The surface this binder covers is built around a tryptophan, a cysteine and two consecutive prolines, with a methionine close by, a stretch of exposed loop backbone to one side and charged residues around the rim. It belongs to a thioredoxin domain-containing protein from Roseibacillus persicicus, and the binder is a helical miniprotein of 63 residues.

The target sequence: MGMKAILTTIALFLTATFAFAEKEGWTTDLEAAFTKAEKEKKSVLVEFTGSDWCPPCKMMAKNVFTKKEFIEKAGEDFILVELDFPNGDKELKKKNEPYAEKYKIEGFPTVILFDSKGKEYERFFASAHPTVEKFLSHIQSAKK

The starting binder: EESEFAKPMYDYLMDMSDEEFLKTREIFDDDISSKDSKYGYPKEQIEELKSVMKRVYIEKLLA

Predicted starting complex, target first:
Amino acid sequence: MGMKAILTTIALFLTATFAFAEKEGWTTDLEAAFTKAEKEKKSVLVEFTGSDWCPPCKMMAKNVFTKKEFIEKAGEDFILVELDFPNGDKELKKKNEPYAEKYKIEGFPTVILFDSKGKEYERFFASAHPTVEKFLSHIQSAKK
Amino acid sequence: EESEFAKPMYDYLMDMSDEEFLKTREIFDDDISSKDSKYGYPKEQIEELKSVMKRVYIEKLLA
């Protein structure tokens, strides 16, 4: 067992960052999400958020969107998409600004629900439903 | 008696360090005073946010 074999194994484990490339259960690629949603016959839930400046957005992330119960239950019916507008990452903010303009976002945190064909059918301020139970209840009732 | 929004906001802000809260409050105050703040907060929640921020400031920093 050589030192090179040990270092190679450690480097592979240390560079396996795909475990954090997508937030657990969330994607940041809206176009891929629409494609996947159509194929799987799922809805798409898009959160417009300000991760490093928006207090209601941060509260929702902590209390709802990162909770395993939410991700598992919402993920049964929705592809989950996060579109972030951080003040500390100008390139990411600029990348996502066309979506905020296209969908006419007027405040954060905004959630938009799309059907499997990419048609918007609901939008609301996420912080209006600030617990896992209330948020799930809202997005489930909106499907009918 | 507190709104469904105000209580979890209060708890969230109280849970952060005093330094982090002061920075958060500064950013929020700047955002709500700016005419260019088109990515701000829901209008119906701004007054509740102001109230919660004031309560947290009093509890954390004015002993």

At the outset, the binder's first helix lies across target Met59, its second and third helices meet target Pro55 and Pro56, and the loop between those two helices reaches target Trp53 and Phe108. Each design mutates the incumbent, the best binder so far. All structures and effects here are computed predictions, and none has been confirmed by experiment.

For binding to the target, Phe5→Trp/Tyr12→Phe/Thr24→Lys is predicted to be harmful. Binder Trp5 reaches target Pro130 but gives up Pro56 and Met59, while binder Phe12 keeps the tyrosine's partners. Binder Lys24 leaves target Pro55 and sits near target Lys58, positive beside positive. Lost hydrophobic contact and repulsion are both plausible causes, and the starting binder remains the incumbent.

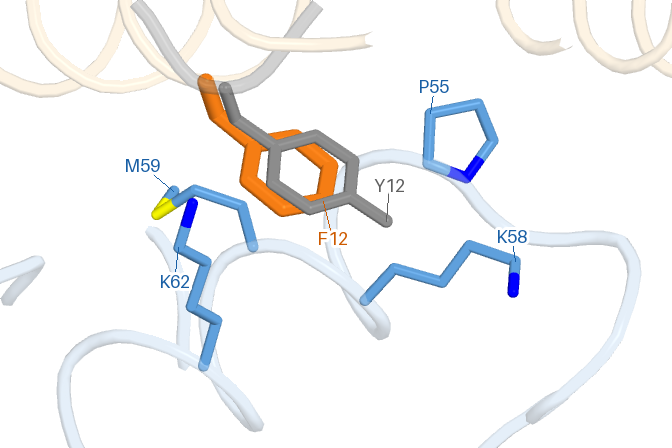
Tyr12→Phe beside target Lys58, Met59 and Lys62, with the old side chain in gray, the new one in orange and target residues in blue. Only one of the repeated predictions is pictured each time, with dashes for its possible hydrogen bonds; the text goes by what most predictions agree on, which may be fewer bonds.

With Tyr12→Asn/Tyr41→Phe/Glu44→Tyr, the modelled effect on binding is strongly unfavorable. The short Asn12 no longer reaches target Lys62, and Phe41 in the binder's loop loses target Trp53 and Cys54. Binder Tyr44 adds a hydrogen bond to the backbone of target Ala128, apparently too little to compensate.

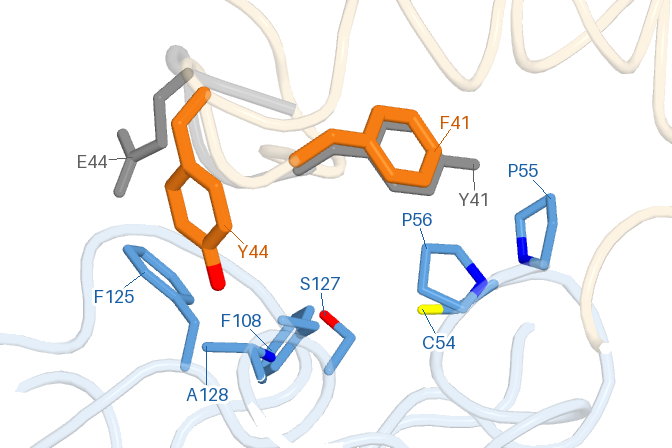
Tyr41→Phe and Glu44→Tyr with target Cys54, Pro55, Pro56, Phe125 and Ala128.

Introducing Tyr12→Phe/Asp36→Asn/Gln45→Glu raises the binder's predicted affinity, and this design becomes the incumbent. The contacts do little to explain why. Binder Phe12 still rests against target Lys58, Met59 and Lys62, Asn36 in the binder's loop has no stable partner on the target, and binder Pro8 loses target Met59. On the third helix, Glu45 keeps the hydrogen bond to target Ser127. A carboxylate may accept that bond better than an amide, but no one mutation can take the credit.

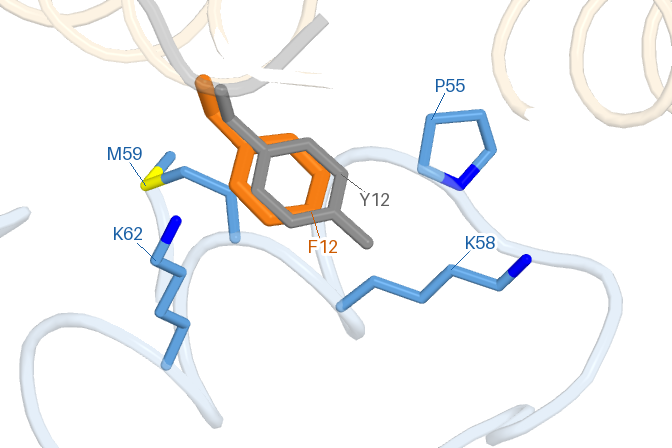
Tyr12→Phe among target Pro55, Lys58, Met59 and Lys62.

The Phe28→His variant is expected to be a much weaker binder than the incumbent. Phe28, on the binder's second helix, lies against target Pro55, whereas histidine hardly reaches it. Proline rings pair well with aromatic faces, and the smaller, more polar imidazole is probably a poor substitute here.

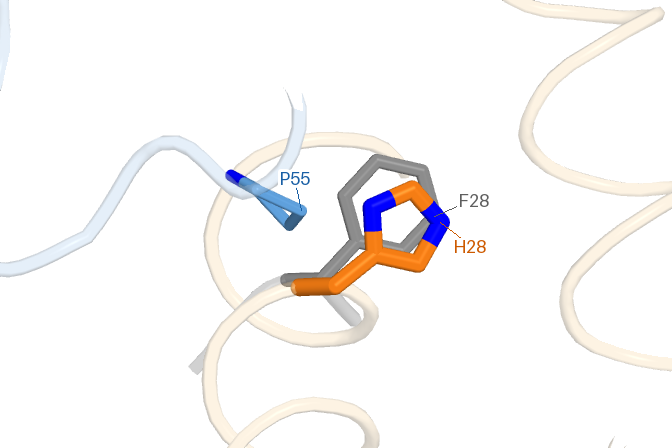
Phe28→His next to target Pro55.

Against this target, Met9→Val/Pro42→Val/Glu44→Trp is computed to be unfavorable. Met9 on the binder's first helix spans target Pro55, Pro56 and Met59, but the shorter valine reaches only Pro56. The salt bridge from binder Glu4 to target Lys134 also disappears, as does the contact between binder Phe28 and target Pro55. Binder Trp44 stays on target Phe125, and gains such as binder Val42 meeting target Glu106 do not appear to cover the losses.

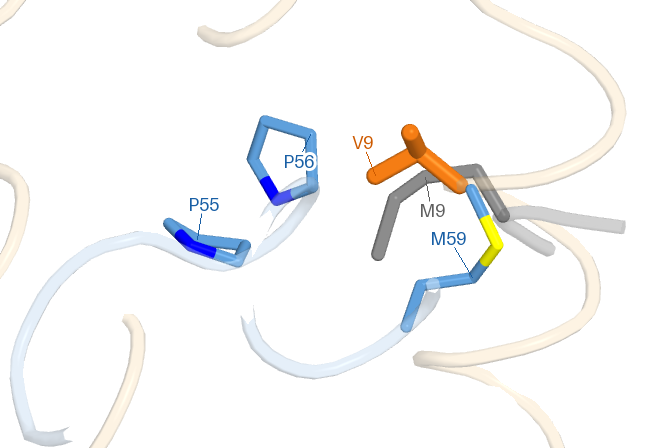
Met9→Val with target Pro55, Pro56 and Met59.

For binding, Pro8→Val is predicted to be beneficial, and it joins the incumbent. Binder Pro8 touches only target Pro130, while valine holds that contact and adds target Met59. The gain probably comes from covering more of this hydrophobic patch. Valine also supplies the backbone NH that proline lacks, which may steady the first helix.

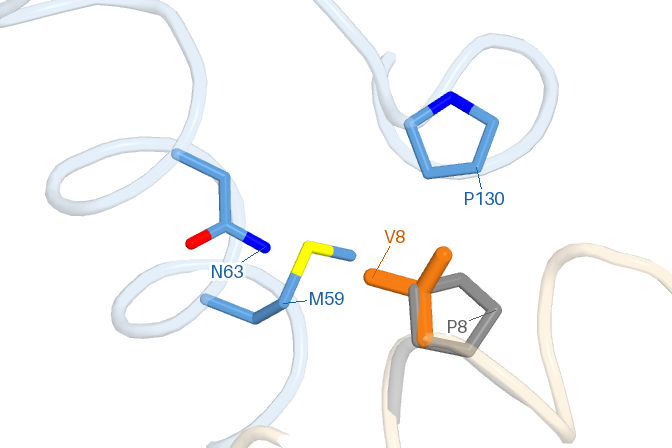
Pro8→Val with target Met59, Asn63 and Pro130.

The modelled effect of Phe5→Gly/Gly40→Ala/Leu49→Tyr is strongly unfavorable. Glycine removes the binder ring that covers target Pro56, Met59 and Ser127. Binder Ala40 loses the backbone hydrogen bond to target Phe108, perhaps because so close an approach leaves no room for a methyl group. Binder Tyr49 gains a hydrogen bond to target Ser127, but binder Glu45 loses its own.

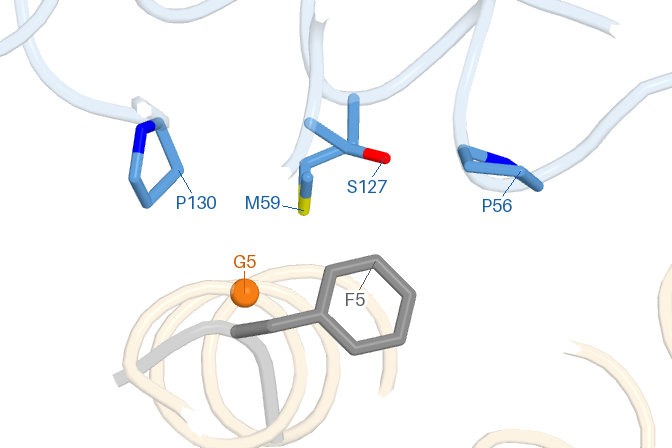
Phe5→Gly with target Pro56, Met59, Ser127 and Pro130.

Introducing Phe12→Trp/Phe28→Met/Glu45→Asp lowers the predicted affinity. Binder Trp12 extends to target Pro55, yet binder Met28 only grazes that proline and binder Met53 loses it. Binder Asp45, one methylene shorter than glutamate, no longer hydrogen bonds to target Ser127, which suggests that reach matters even when charge is preserved.

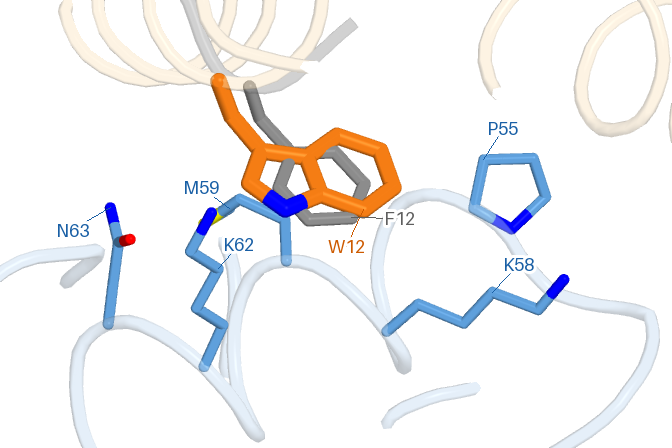
Phe12→Trp among target Pro55, Lys58, Met59 and Lys62.

The Phe12→Tyr/Ile27→Glu/Lys38→Ile variant is expected to bind far more weakly than the incumbent. Binder Tyr12 keeps the same neighbors, so the visible damage lies elsewhere. Binder Glu27 abandons target Trp53 and brings a negative charge toward target Asp52, while Ile38 erases the salt bridge between the binder's loop and target Glu101.

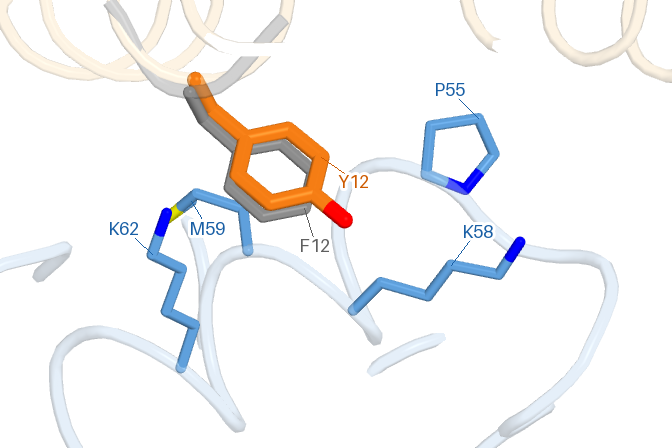
Phe12→Tyr beside target Lys58, Met59 and Lys62.

Against the target, Glu26→Gln/Ile27→Thr/Glu44→Lys has essentially no computed effect, and the incumbent stays. Binder positions 26 and 44 make no lasting contact with the target before or after. Binder Thr27, branched like isoleucine, still leans on target Trp53, which may be all this position needs to do.

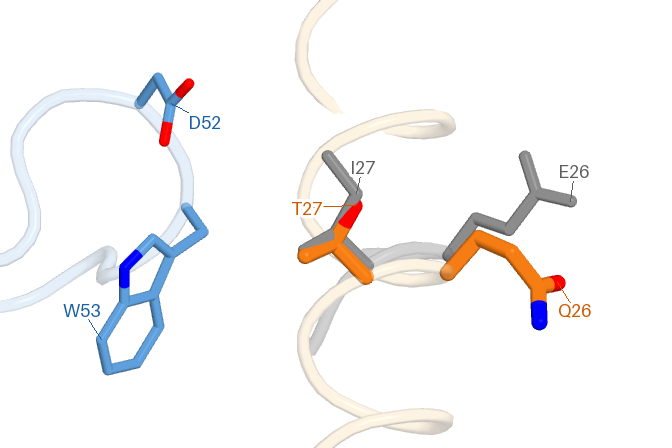
Ile27→Thr and Glu26→Gln with target Asp52 and Trp53.

For binding, Pro42→Ser is predicted to be inconsequential, and it is not carried forward. Serine meets target Phe125 just as proline does, so the binder's loop seems not to depend on a rigid ring at this spot.

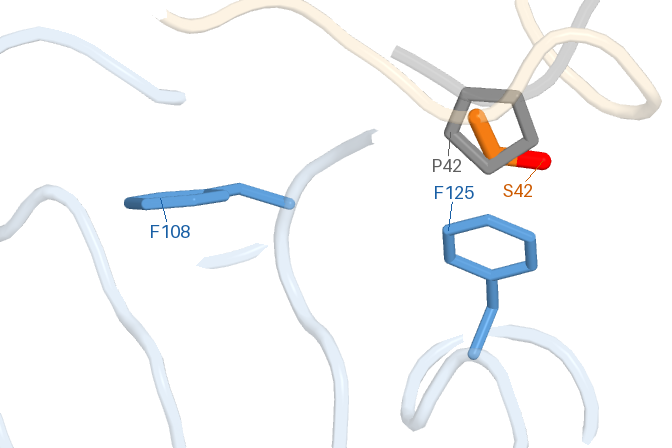
Pro42→Ser with target Phe108 and Phe125.

The modelled effect of Phe28→Trp is neutral, and the incumbent keeps its phenylalanine. Both rings lie against target Pro55. Set beside the histidine result, this suggests that a broad, mostly nonpolar aromatic face is what counts, with no reward for further bulk.

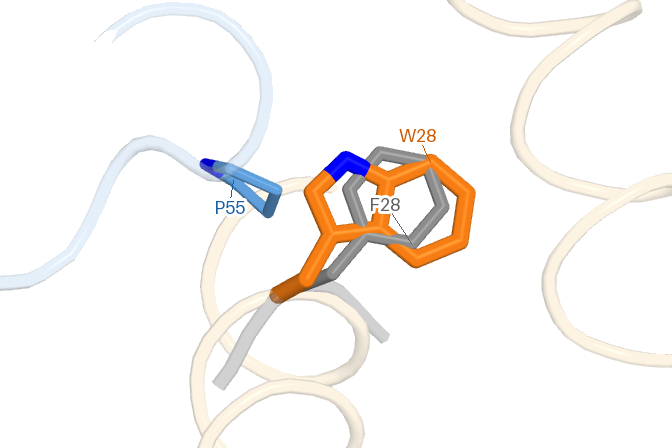
Phe28→Trp next to target Pro55.

Introducing Ile27→Thr/Asp31→Leu/Glu45→Gln reduces the expected affinity. The local contacts offer little explanation: binder Thr27 retains target Trp53, binder Leu31 makes fuller contact with it than aspartate does, and binder Gln45 still hydrogen bonds to target Ser127. Farther away, binder Asp15 loses its salt bridge to target Lys62. That loss could contribute, as could the missing charge at binder position 45.

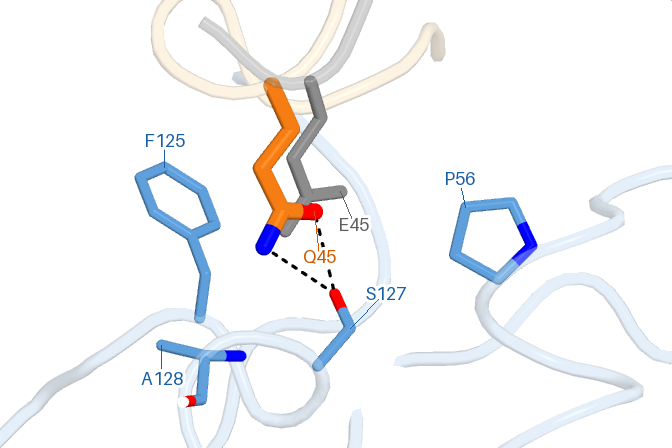
Glu45→Gln with target Pro56, Phe125, Ser127 and Ala128.

The Glu4→Asp/Phe12→Leu/Asp31→Thr variant is predicted to be a far weaker binder. Binder Asp4 preserves the salt bridge to target Lys134 but no longer nestles against that residue, and binder Leu12 falls short of target Lys62. Binder Thr31 gains contact with target Trp53. A lysine offers a hydrocarbon stem as well as a charge, and the smaller side chains on the first helix may be leaving those stems uncovered.

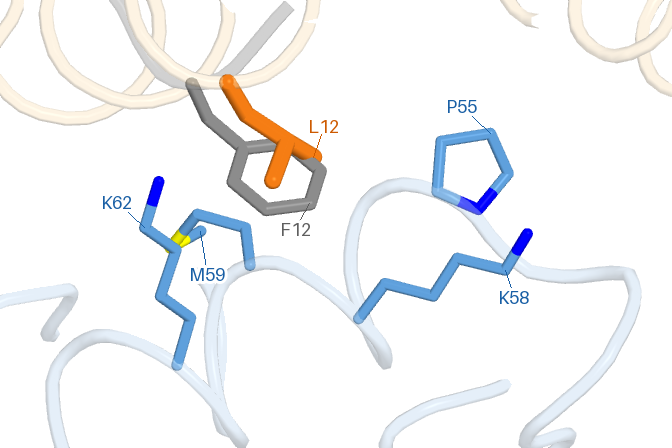
Phe12→Leu beside target Lys58, Met59 and Lys62.

Against this target, Phe5→Tyr/Tyr41→Phe/Glu45→Asp is computed to be highly unfavorable. Each mutation looks conservative, yet each costs something. Binder Tyr5 loses target Pro56, binder Phe41 loses target Pro55, and binder Asp45 again misses the hydrogen bond to target Ser127. A new contact between binder Leu49 and target Pro55 does not rescue the design.

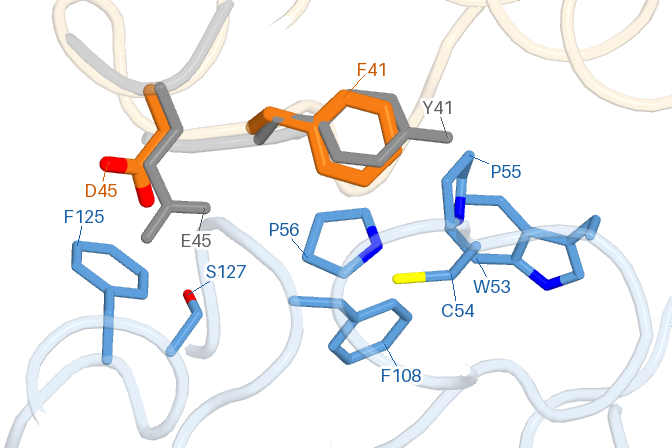
Tyr41→Phe and Glu45→Asp with target Trp53, Cys54, Pro55, Pro56 and Ser127.

For binding, Phe5→Tyr/Lys38→Arg/Glu45→Leu is predicted to be very harmful. Binder Tyr5 once more lets go of target Pro56. Binder Arg38 keeps the positive charge but not the salt bridge to target Glu101, and the side chain of binder Leu45 has no way to hydrogen bond with target Ser127. Any of these could account for the drop.

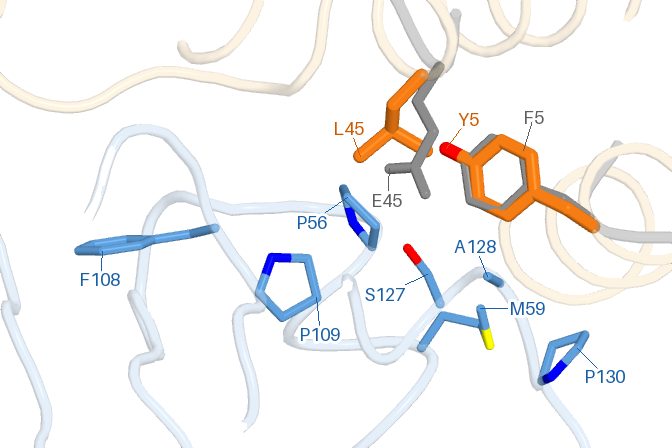
Phe5→Tyr and Glu45→Leu with target Pro56, Met59, Ser127 and Pro130.

The modelled effect of Phe28→Arg is strongly unfavorable. Arginine finds no settled place on the target, and binder Met53 also comes away from target Pro55. As with histidine, a single mutation produces a large loss, supporting the idea that this proline prefers nonpolar cover.

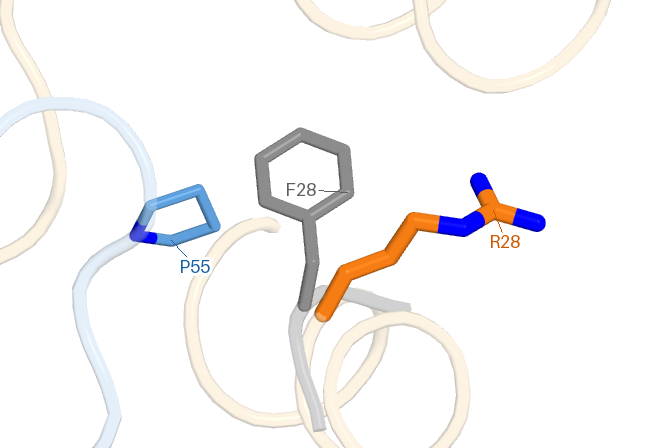
Phe28→Arg with target Pro55.

Introducing Glu4→Met/Phe5→Ala/Val8→Phe lowers the predicted affinity. Binder Met4 still lies along target Pro130 and Lys134 but cannot form the salt bridge, and binder Ala5 is too small to cover target Pro56 and Met59. Binder Phe8 keeps valine's partners and adds target Thr131, which seems insufficient to offset those losses.

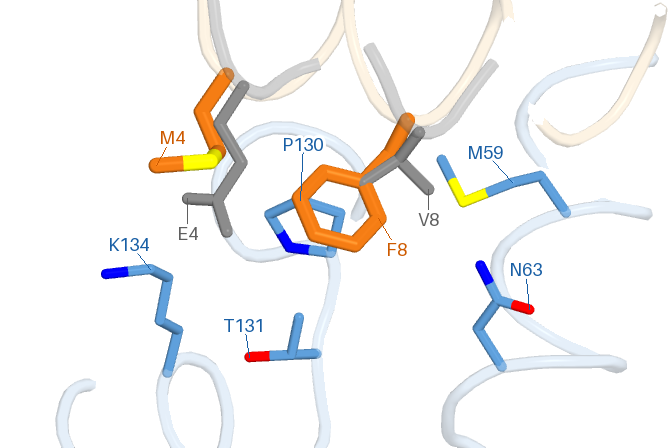
Val8→Phe and Glu4→Met with target Met59, Pro130, Thr131 and Lys134.

The best design overall carries Pro8→Val/Tyr12→Phe/Asp36→Asn/Gln45→Glu. It is predicted to bind far better than the starting binder, and its interface is modelled with confidence.

Its sequence: EESEFAKVMYDFLMDMSDEEFLKTREIFDDDISSKNSKYGYPKEEIEELKSVMKRVYIEKLLA

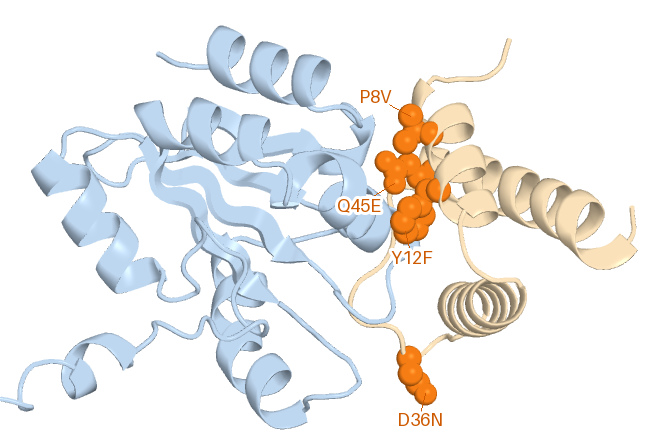
The whole final complex, with the target in pale blue, the binder in pale orange and the side chains that differ from the start as orange spheres.

What the predictions favor is close hydrophobic cover over target Pro55, Pro56 and Met59. The clearest evidence comes from single mutations in the binder: position 28 wants a large aromatic, either phenylalanine or tryptophan, and position 8 does better with valine than with proline. The combined mutations suggest, less directly, keeping binder Phe5, Met9 and Phe12 along the first helix and Tyr41 in the loop, where it spans target Trp53 through Pro56.

Around that center, the favored binder has polar groups that reach their partners. Its Glu45 hydrogen bonds to target Ser127, its Gly40 pairs with the backbone of target Phe108, and its Glu4, Asp15 and Lys38 form salt bridges with target Lys134, Lys62 and Glu101, respectively. Binder positions 26, 27, 42 and 44 tolerate some variation. The predictions argue most firmly against histidine or arginine at binder position 28. More tentatively, they warn against shortening binder residues 5, 9, 12 or 45, placing like charges near target Lys58 or Asp52, and assuming that phenylalanine and tyrosine are interchangeable.